Binder design review: the Rrf2 family transcriptional regulator of Candidatus Glassbacteria

The target is an Rrf2 family transcriptional regulator from Candidatus Glassbacteria.

Target sequence: MHFSAQEEYGLRCVLQLAKNFGGEAVTARQISESELISLDYVHKLLGILKRKGLIESTRGIKGGFRLKGEPQKITVCDVLQMLSSELNSDGHCTKFSRKKLQACRGTVDCDVKLFWDTVFRFYEEFGSKVTILDLIEKKIPSIHVSY

Starting minibinder, 64 residues: DEEDEEEDEAFEEYAYNIADEVYELGIEKGYLSENDEDPYDVVKKFLKENREAIKAIARELAAQ

This is the structural model for those sequences.
């Protein structure tokens, strides 16, 4: 399973903003320098996040960007869904969708499907429970997978 | 002129921070046309060609 460059670098941008939550706004240049991502690409990533409503630009020529919500209320799944090119109309994280697995394996028996369904359910529950604050504080919650 | 150049650079960065808004207002004012390009790329290109127009748009948005 691979994350796109947009998903990976966009998540890094979100983490930089979250580290400064409650403090001064973070500039695109600061993120570019900290994460070693081109300034052009940072601006495009921040543009996506702003259009999706996750971040806002601050007023004035000395401004920057900040999160619009608290890091403990934003999940990794939320961020990946905003950065994904694949949209889910019901708001679920499509990265781990069972439908995507079935499309790739149209001839596979139920036994193999059960294995992959379990794996993707685990990733769904994990991504839905890990917050941006958890990543900053390096705390990964215990996850119990249900069938 | 150092002060003017420094202010221009900060103002350009602000225009990039609000590129979507600059892009939409630029279309409304007739400076820009709708296309599929990222608003940042459009604003960056237009800044090279028409800095005073972009600065005027961004100044107007800053006043709001």
């Amino acid at each position: 399973m691979h994350f796109s460059a947009q998903e990976e670098y966009g998540l890094r941008c979100v983490l930089q903003l979250a580290k400064n939550f409650g403090g001064e706004a973070v500039t695109a240049r600061q993120i570019s320098e900290s994460e070693l991502i081109s300034l052009d690409y940072v601006h495009k990533l921040l543009g996506i996040l702003k259009r999706k409503g996750l971040i806002e630009s601050t007023r004035g020529i000395k401004g920057g960007f900040r999160l619009k919500g608290e890091p403990q209320k934003i999940t990794v799944c939320d961020v990946l869904q905003m950065l994904s090119s694949e949209l889910n109309s019901d708001g679920h994280c499509t990265k781990f969708s069972r439908k995507k697995l079935q499309a790739c394996r149209g001839t596979v028996d139920c036994d193999v499907k059960l294995f992959w369904d379990t794996v993707f359910r685990f990733y769904e529950e994990f991504g839905s429970k890990v917050t941006i604050l958890d990543l900053i504080e390096k705390k990964i919650p215990s996850i119990h997978v249900s069938y | 002129d150092e002060e003017d150049e420094e202010e221009d650079e900060a103002f350009e960065e602000y225009a990039y921070n609000i590129a979507d808004e600059v892009y939409e207002l630029g279309i409304e004012k007739g400076y820009l046309s709708e296309n599929d390009e990222d608003p940042y790329d459009v604003v960056k290109k237009f800044l090279k060609e028409n800095r005073e127009a972009i600065k005027a748009i961004a100044r107007e948005l800053a006043a709001q």

All structures and binding effects described here are computed rather than measured.

The first candidate carries A62R, at a binder alanine in helix 4 that has no steady contact with the target. The replacement is predicted to hurt binding badly. The new arginine only grazes target G60 and I61, and a plausible cost is that it brings positive charge near target R59. The starting design remains the current lead.

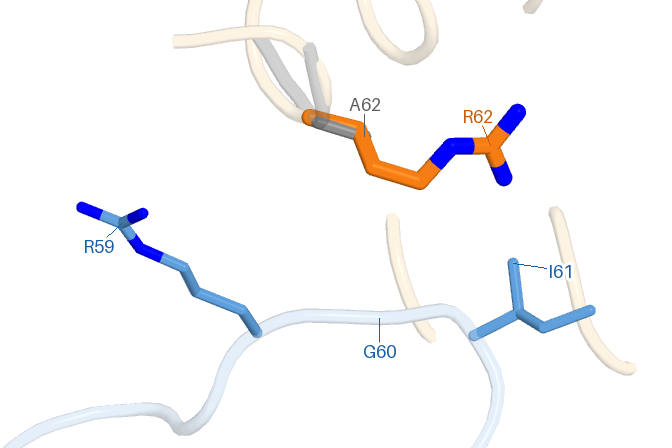
A62R beside target R59, G60 and I61, with the old side chain in gray, the new one in orange and target residues in blue. Dashes in these pictures mark polar contacts in a single prediction; the text follows the consensus of the predictions, so the two can differ.

The next candidate combines E2P, near the binder's N-terminus, with L47A in helix 3. Neither old residue has a lasting target contact. If both are applied, binding is expected to go up. The new residues also stay off the target, but binder A63 gains a backbone hydrogen bond to target R59. The effect may be indirect, through how the helices settle, and cannot be assigned to either replacement. Both carry forward in the current lead.

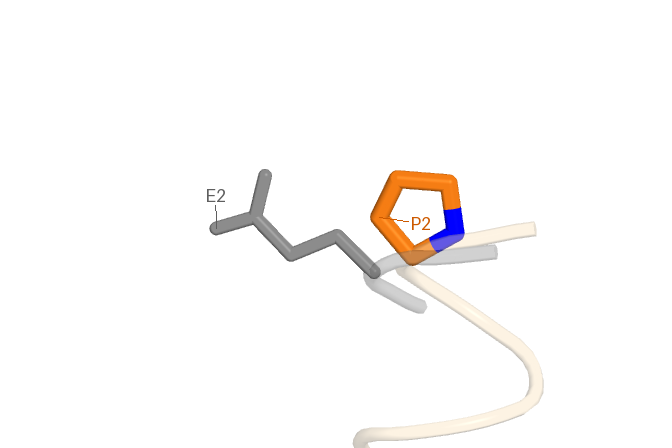
E2P, with no target residue close enough to be drawn.

D20W and A63W introduce two tryptophans. Binder D20, in helix 2, lies against target R51 and forms a salt bridge with it, while binder A63, in helix 4, has the backbone bond to target R59. The predicted verdict is a large loss. No reliable bound arrangement emerges, so new contacts cannot be read. Trading a charge pair for a bulky ring is a likely cause, though A63W may contribute.

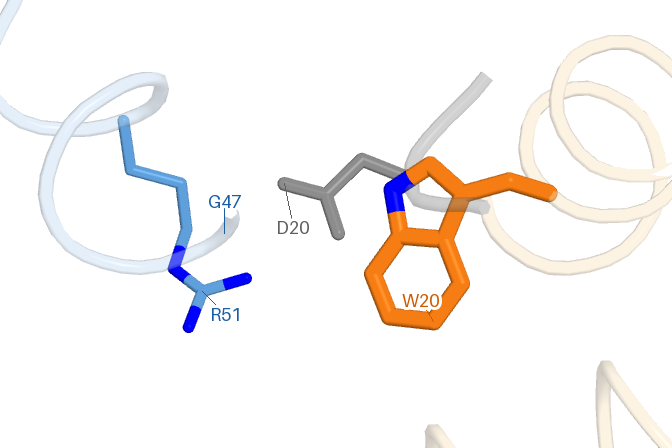
D20W laid onto the earlier design's pose, with target G47 and R51.

Another candidate pairs E13R with D20S. Binder E13, in helix 1, brushes target R29 and H43, and D20 is the partner of target R51. Predicted binding with this pair worsens sharply, and the binder cannot be placed with confidence. Serine is small, so bulk at position 20 is no explanation here. More probably, removing two acids and adding a base suits this positively charged surface poorly.

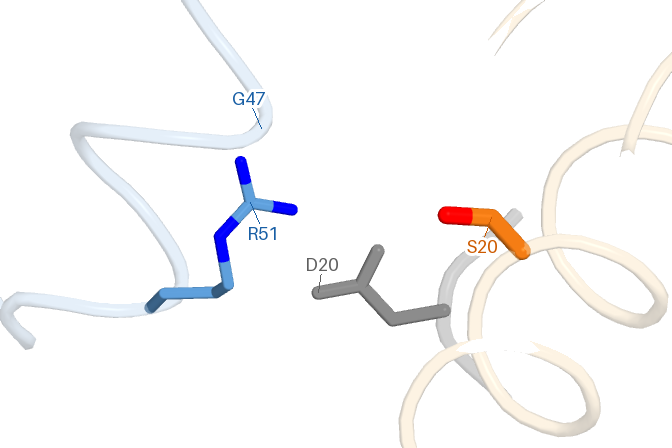
D20S laid onto the earlier design's pose, with target G47 and R51.

Consider Y16S with I18W. Binder Y16, in helix 1, rests on target H43, and binder I18, in the following loop, lightly touches target K50 and S57. Together the replacements worsen modelled binding. S16 still meets target H43, W18 lies against target S57 and R59, and binder N17 gains a backbone hydrogen bond to target S57. However, binder A62, A63 and Q64 lose their backbone bonds to target R59. The tryptophan may displace the binder's tail, and losing the tyrosine ring may also cost something.

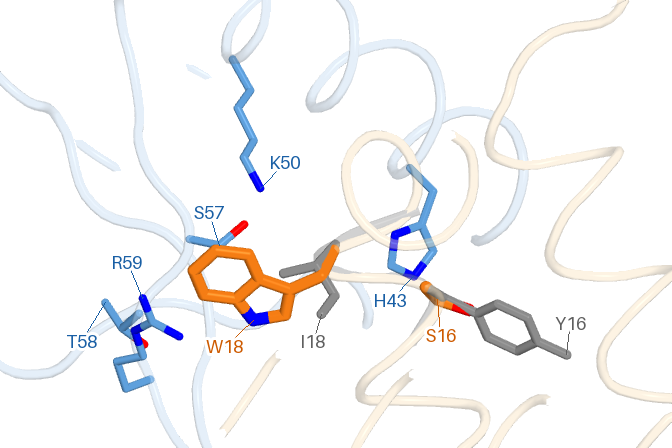
I18W and Y16S with target H43, K50, S57, T58 and R59.

E13L and Y14K alter neighbours in helix 1. Binder E13 skims target R29 and H43, while Y14 lies along the target loop formed by R59, G60 and I61. For this variant, the interface is predicted to bind far worse, and no dependable pose is found. Lysine would give up a flat surface suited to that loop and put positive charge near target R59, although the lost glutamate could matter too.

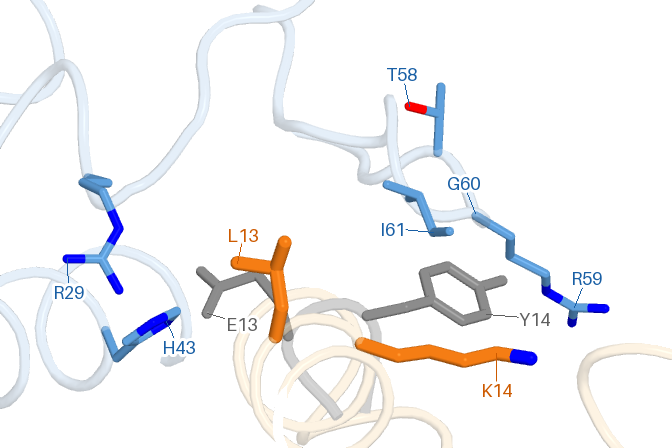
Y14K and E13L with target R29, H43 and T58 through I61.

Take Y16T on its own, which removes the binder ring resting on target H43. It hurts predicted binding severely. The threonine hardly reaches the histidine, which suggests that a short, branched side chain cannot supply the broad contact of an aromatic ring.

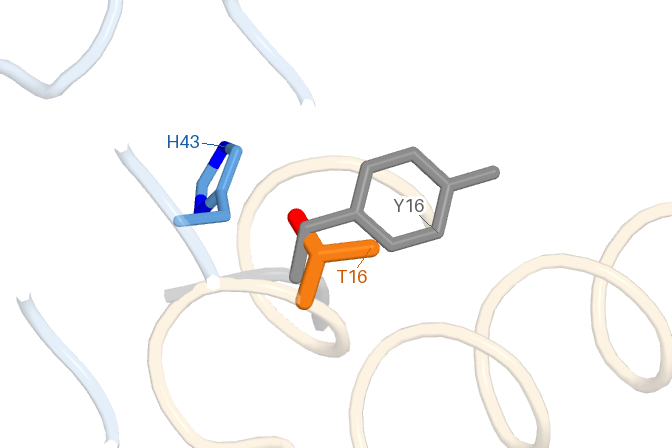
Y16T beside target H43.

D20Y and A63P replace the binder aspartate paired with target R51 and the alanine whose backbone bonds to target R59. If they are applied, computed binding goes down steeply, leaving the complex without a trustworthy pose. Tyrosine cannot reproduce the salt bridge, and proline may distort the end of helix 4. Either could account for the result.

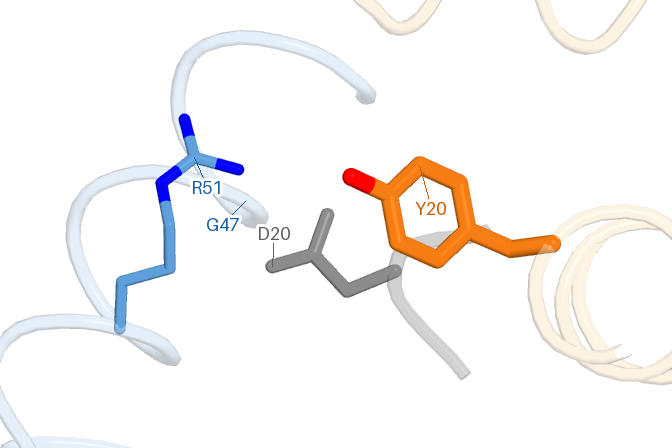
D20Y laid onto the earlier design's pose, with target G47 and R51.

Y16F comes with A63Q, changing the binder residues that meet target H43 and R59, respectively. The predicted verdict is neutral. F16 keeps the packing against target H43, Q63 has no steady contact, and binder K44 gains packing against target D40. Unless the replacements offset each other, the ring at position 16 matters more than its hydroxyl, and the bond from position 63 is dispensable. The current lead is unchanged.

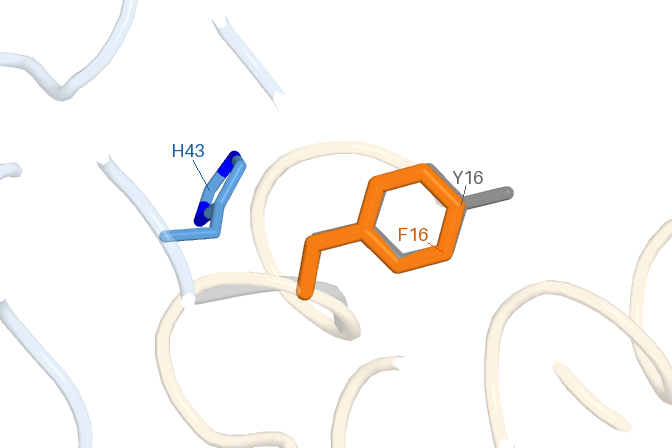
Y16F beside target H43.

E13W is a single replacement of the binder glutamate that just reaches target R29 and H43. Binding with E13W worsens greatly in the prediction. The tryptophan finds target L39, but binder A63 and Q64 lose their backbone hydrogen bonds to target R59. A new hydrophobic contact apparently does not repay those losses and the removal of an acid near target R29 and H43.

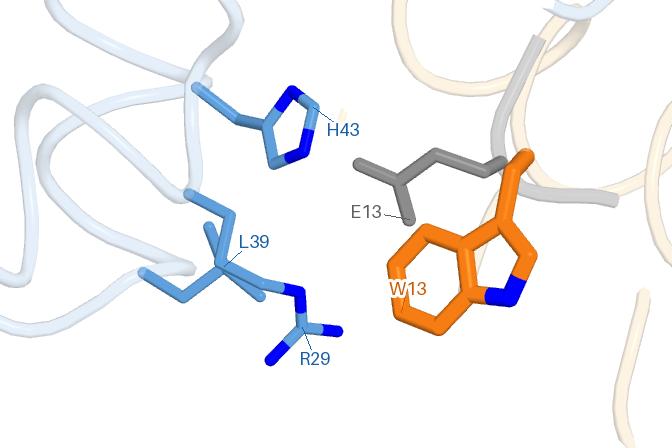
E13W with target R29, L39 and H43.

Now consider N17Q with E21A. Binder N17, at the end of helix 1, sits against target F65, and binder E21, in helix 2, forms a salt bridge with target K50. The pair is expected to weaken binding greatly, and no bound position can be assigned reliably. Alanine removes the charge pair, and the longer glutamine may fit poorly beside target F65, but their shares are unknown.

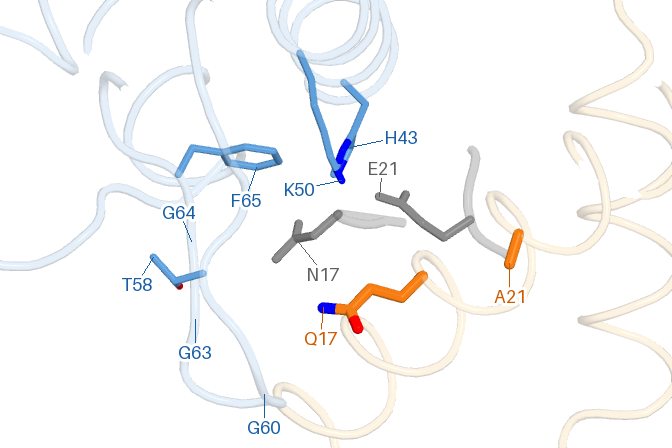
N17Q and E21A laid onto the earlier design's pose, with nearby target residues including K50 and F65.

D20K and E21I replace the adjacent helix 2 acids that pair with target R51 and K50. For this variant, the modelled interface binds far worse and has no convincing pose. The likely reason is electrostatic, since neither salt bridge can form and the new lysine would face positive target side chains.

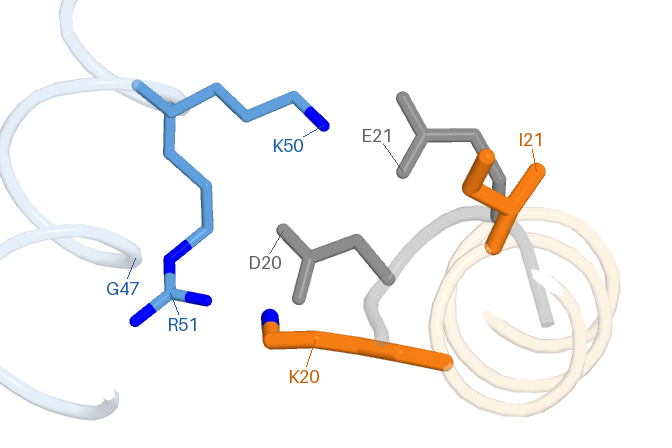
E21I and D20K laid onto the earlier design's pose, with target G47, K50 and R51.

Turn to Y40E with A63G. Binder Y40, in helix 3, hydrogen bonds to target D40 and nestles against target D40, H43 and K44, while binder A63 bonds through its backbone to target R59. The pair is predicted to hurt binding badly, and the binder's placement becomes uncertain. Glutamate would remove the ring's packing and set an acid against target D40. Glycine may also loosen the end of helix 4.

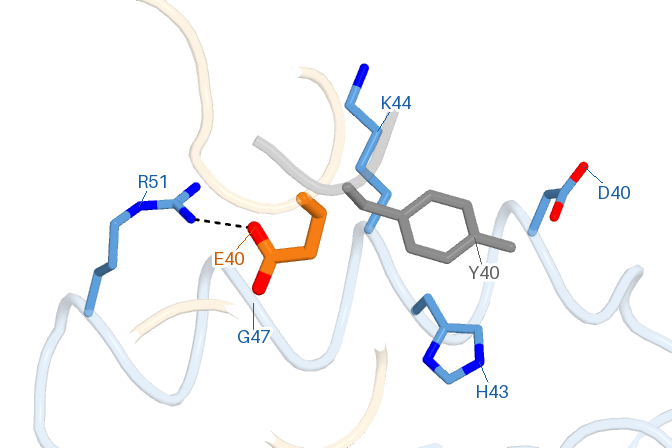
Y40E with target D40, H43, K44, G47 and R51.

Y14V and N17Y change the binder residues that cover the target's R59 to I61 loop and its F65, respectively. If both are applied, binding is expected to fall a long way. Without a credible pose the reason is tentative, but valine may be too short to cover the loop, and tyrosine too large for the space that asparagine fills.

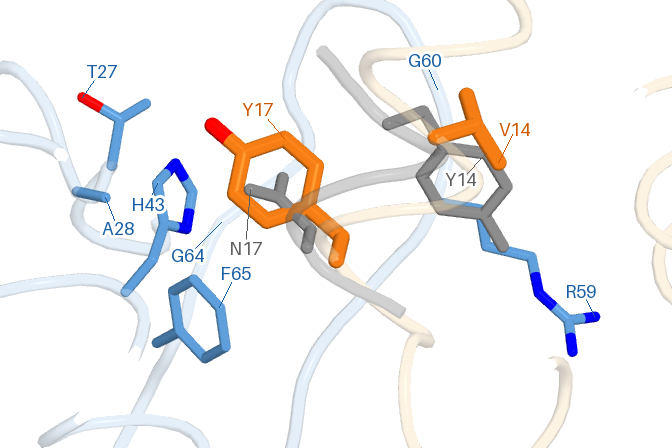
N17Y and Y14V with nearby target residues including R59, G60 and F65.

D1G and A62E lie at opposite ends of the binder. D1 has no steady target contact, and in the current lead A62 makes a backbone hydrogen bond to target R59. The predicted verdict is a gain. G1 stays off the target, while E62 keeps the backbone bond and adds packing against target G60. Binder A63 loses its bond to target R59. An acid may suit the neighbourhood of that arginine, which would fit the A62R result, but no salt bridge appears and D1G may contribute. Both replacements join the current lead.

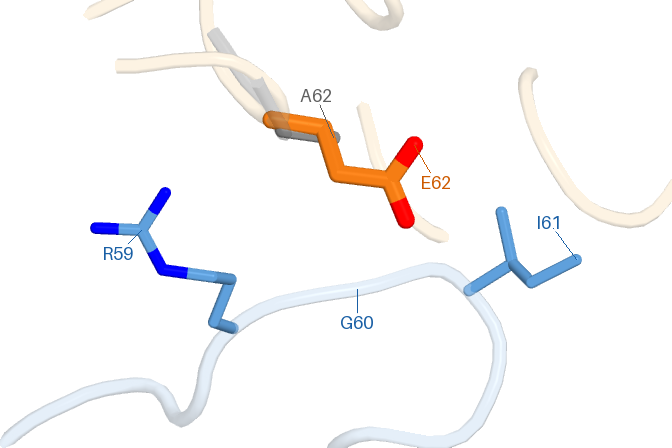
A62E with target R59, G60 and I61.

Y14F and E62A remove the hydroxyl from the binder ring lying on target R59, G60 and I61, and take away the glutamate that meets target R59 and G60. Predicted binding with this pair worsens. F14 keeps target G60 and I61 but no longer packs against R59, and A62 has no lasting contact. Both positions lose some hold on the same loop, so neither can be blamed alone.

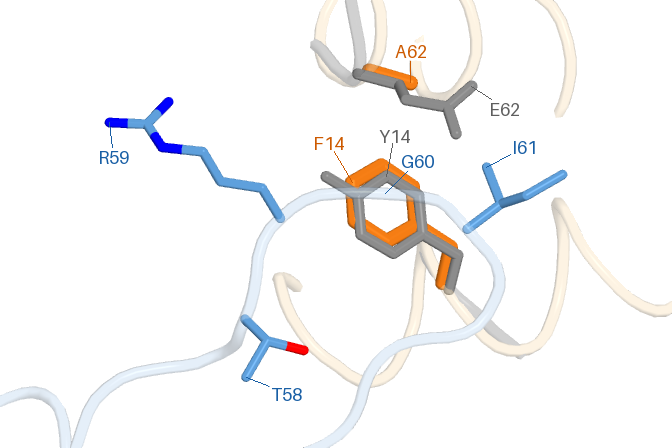
Y14F and E62A with target T58, R59, G60 and I61.

Consider F11Y, which adds a hydroxyl to a helix 1 ring resting on target I61. It improves predicted binding. Y11 rests on the same isoleucine and shows no new hydrogen bond to the target, so the contacts do not explain the gain. The replacement is carried forward.

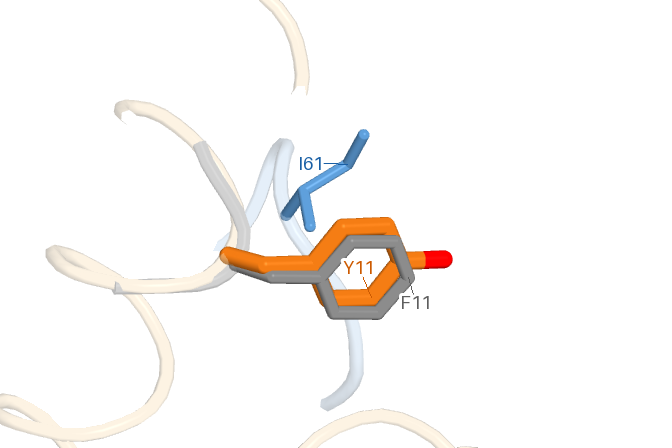
F11Y beside target I61.

The best design overall carries D1G, E2P, F11Y, L47A and A62E. It is predicted to bind far better than the starting design, and its interface is modelled with confidence.

Final sequence: GPEDEEEDEAYEEYAYNIADEVYELGIEKGYLSENDEDPYDVVKKFAKENREAIKAIARELEAQ

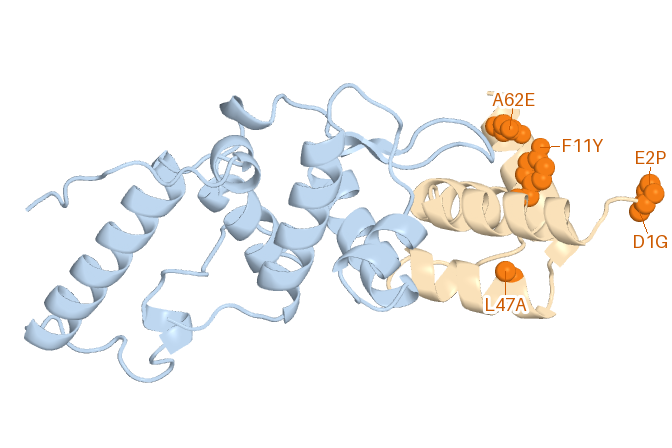
The whole final complex, with the target in pale blue, the binder in pale orange and side chains that differ from the start as orange spheres.

The predictions favor a binder that meets this target's positive charges with acids. Binder D20 and D38 pair with target R51, binder E21 with target K50, and binder D41 with target K44, while binder K44 supplies the opposite charge for target D40. Binder E13 hydrogen bonds to target H43 in the final model. Every candidate that replaces binder E13, D20 or E21 fares far worse, although only position 13 is tested alone. The roles of binder D38, D41 and K44 rest on modelled contacts only.

The predictions also favor aromatic rings on two target patches. The loop from R59 to I61 takes binder Y11 and Y14, helped by the small A10, and Y14 hydrogen bonds to the backbone of target G60. The target helix bearing D40, H43 and K44 takes binder Y40 and a ring at position 16, where tyrosine or phenylalanine appears to serve. The compact binder N17 fits against target F65 and makes a backbone hydrogen bond to target K50. At the binder's tail, L61 and E62 hold target R59 through backbone hydrogen bonds.

On this evidence, the changes to avoid are positive side chains at binder positions 13, 14, 20 and 62, loss of the rings at 14, 16 and 40, and bulky aromatics at 13, 17, 18 and 20, with the caution that many of these come from paired replacements. The favored design keeps the central acids and rings intact and makes modest changes around them.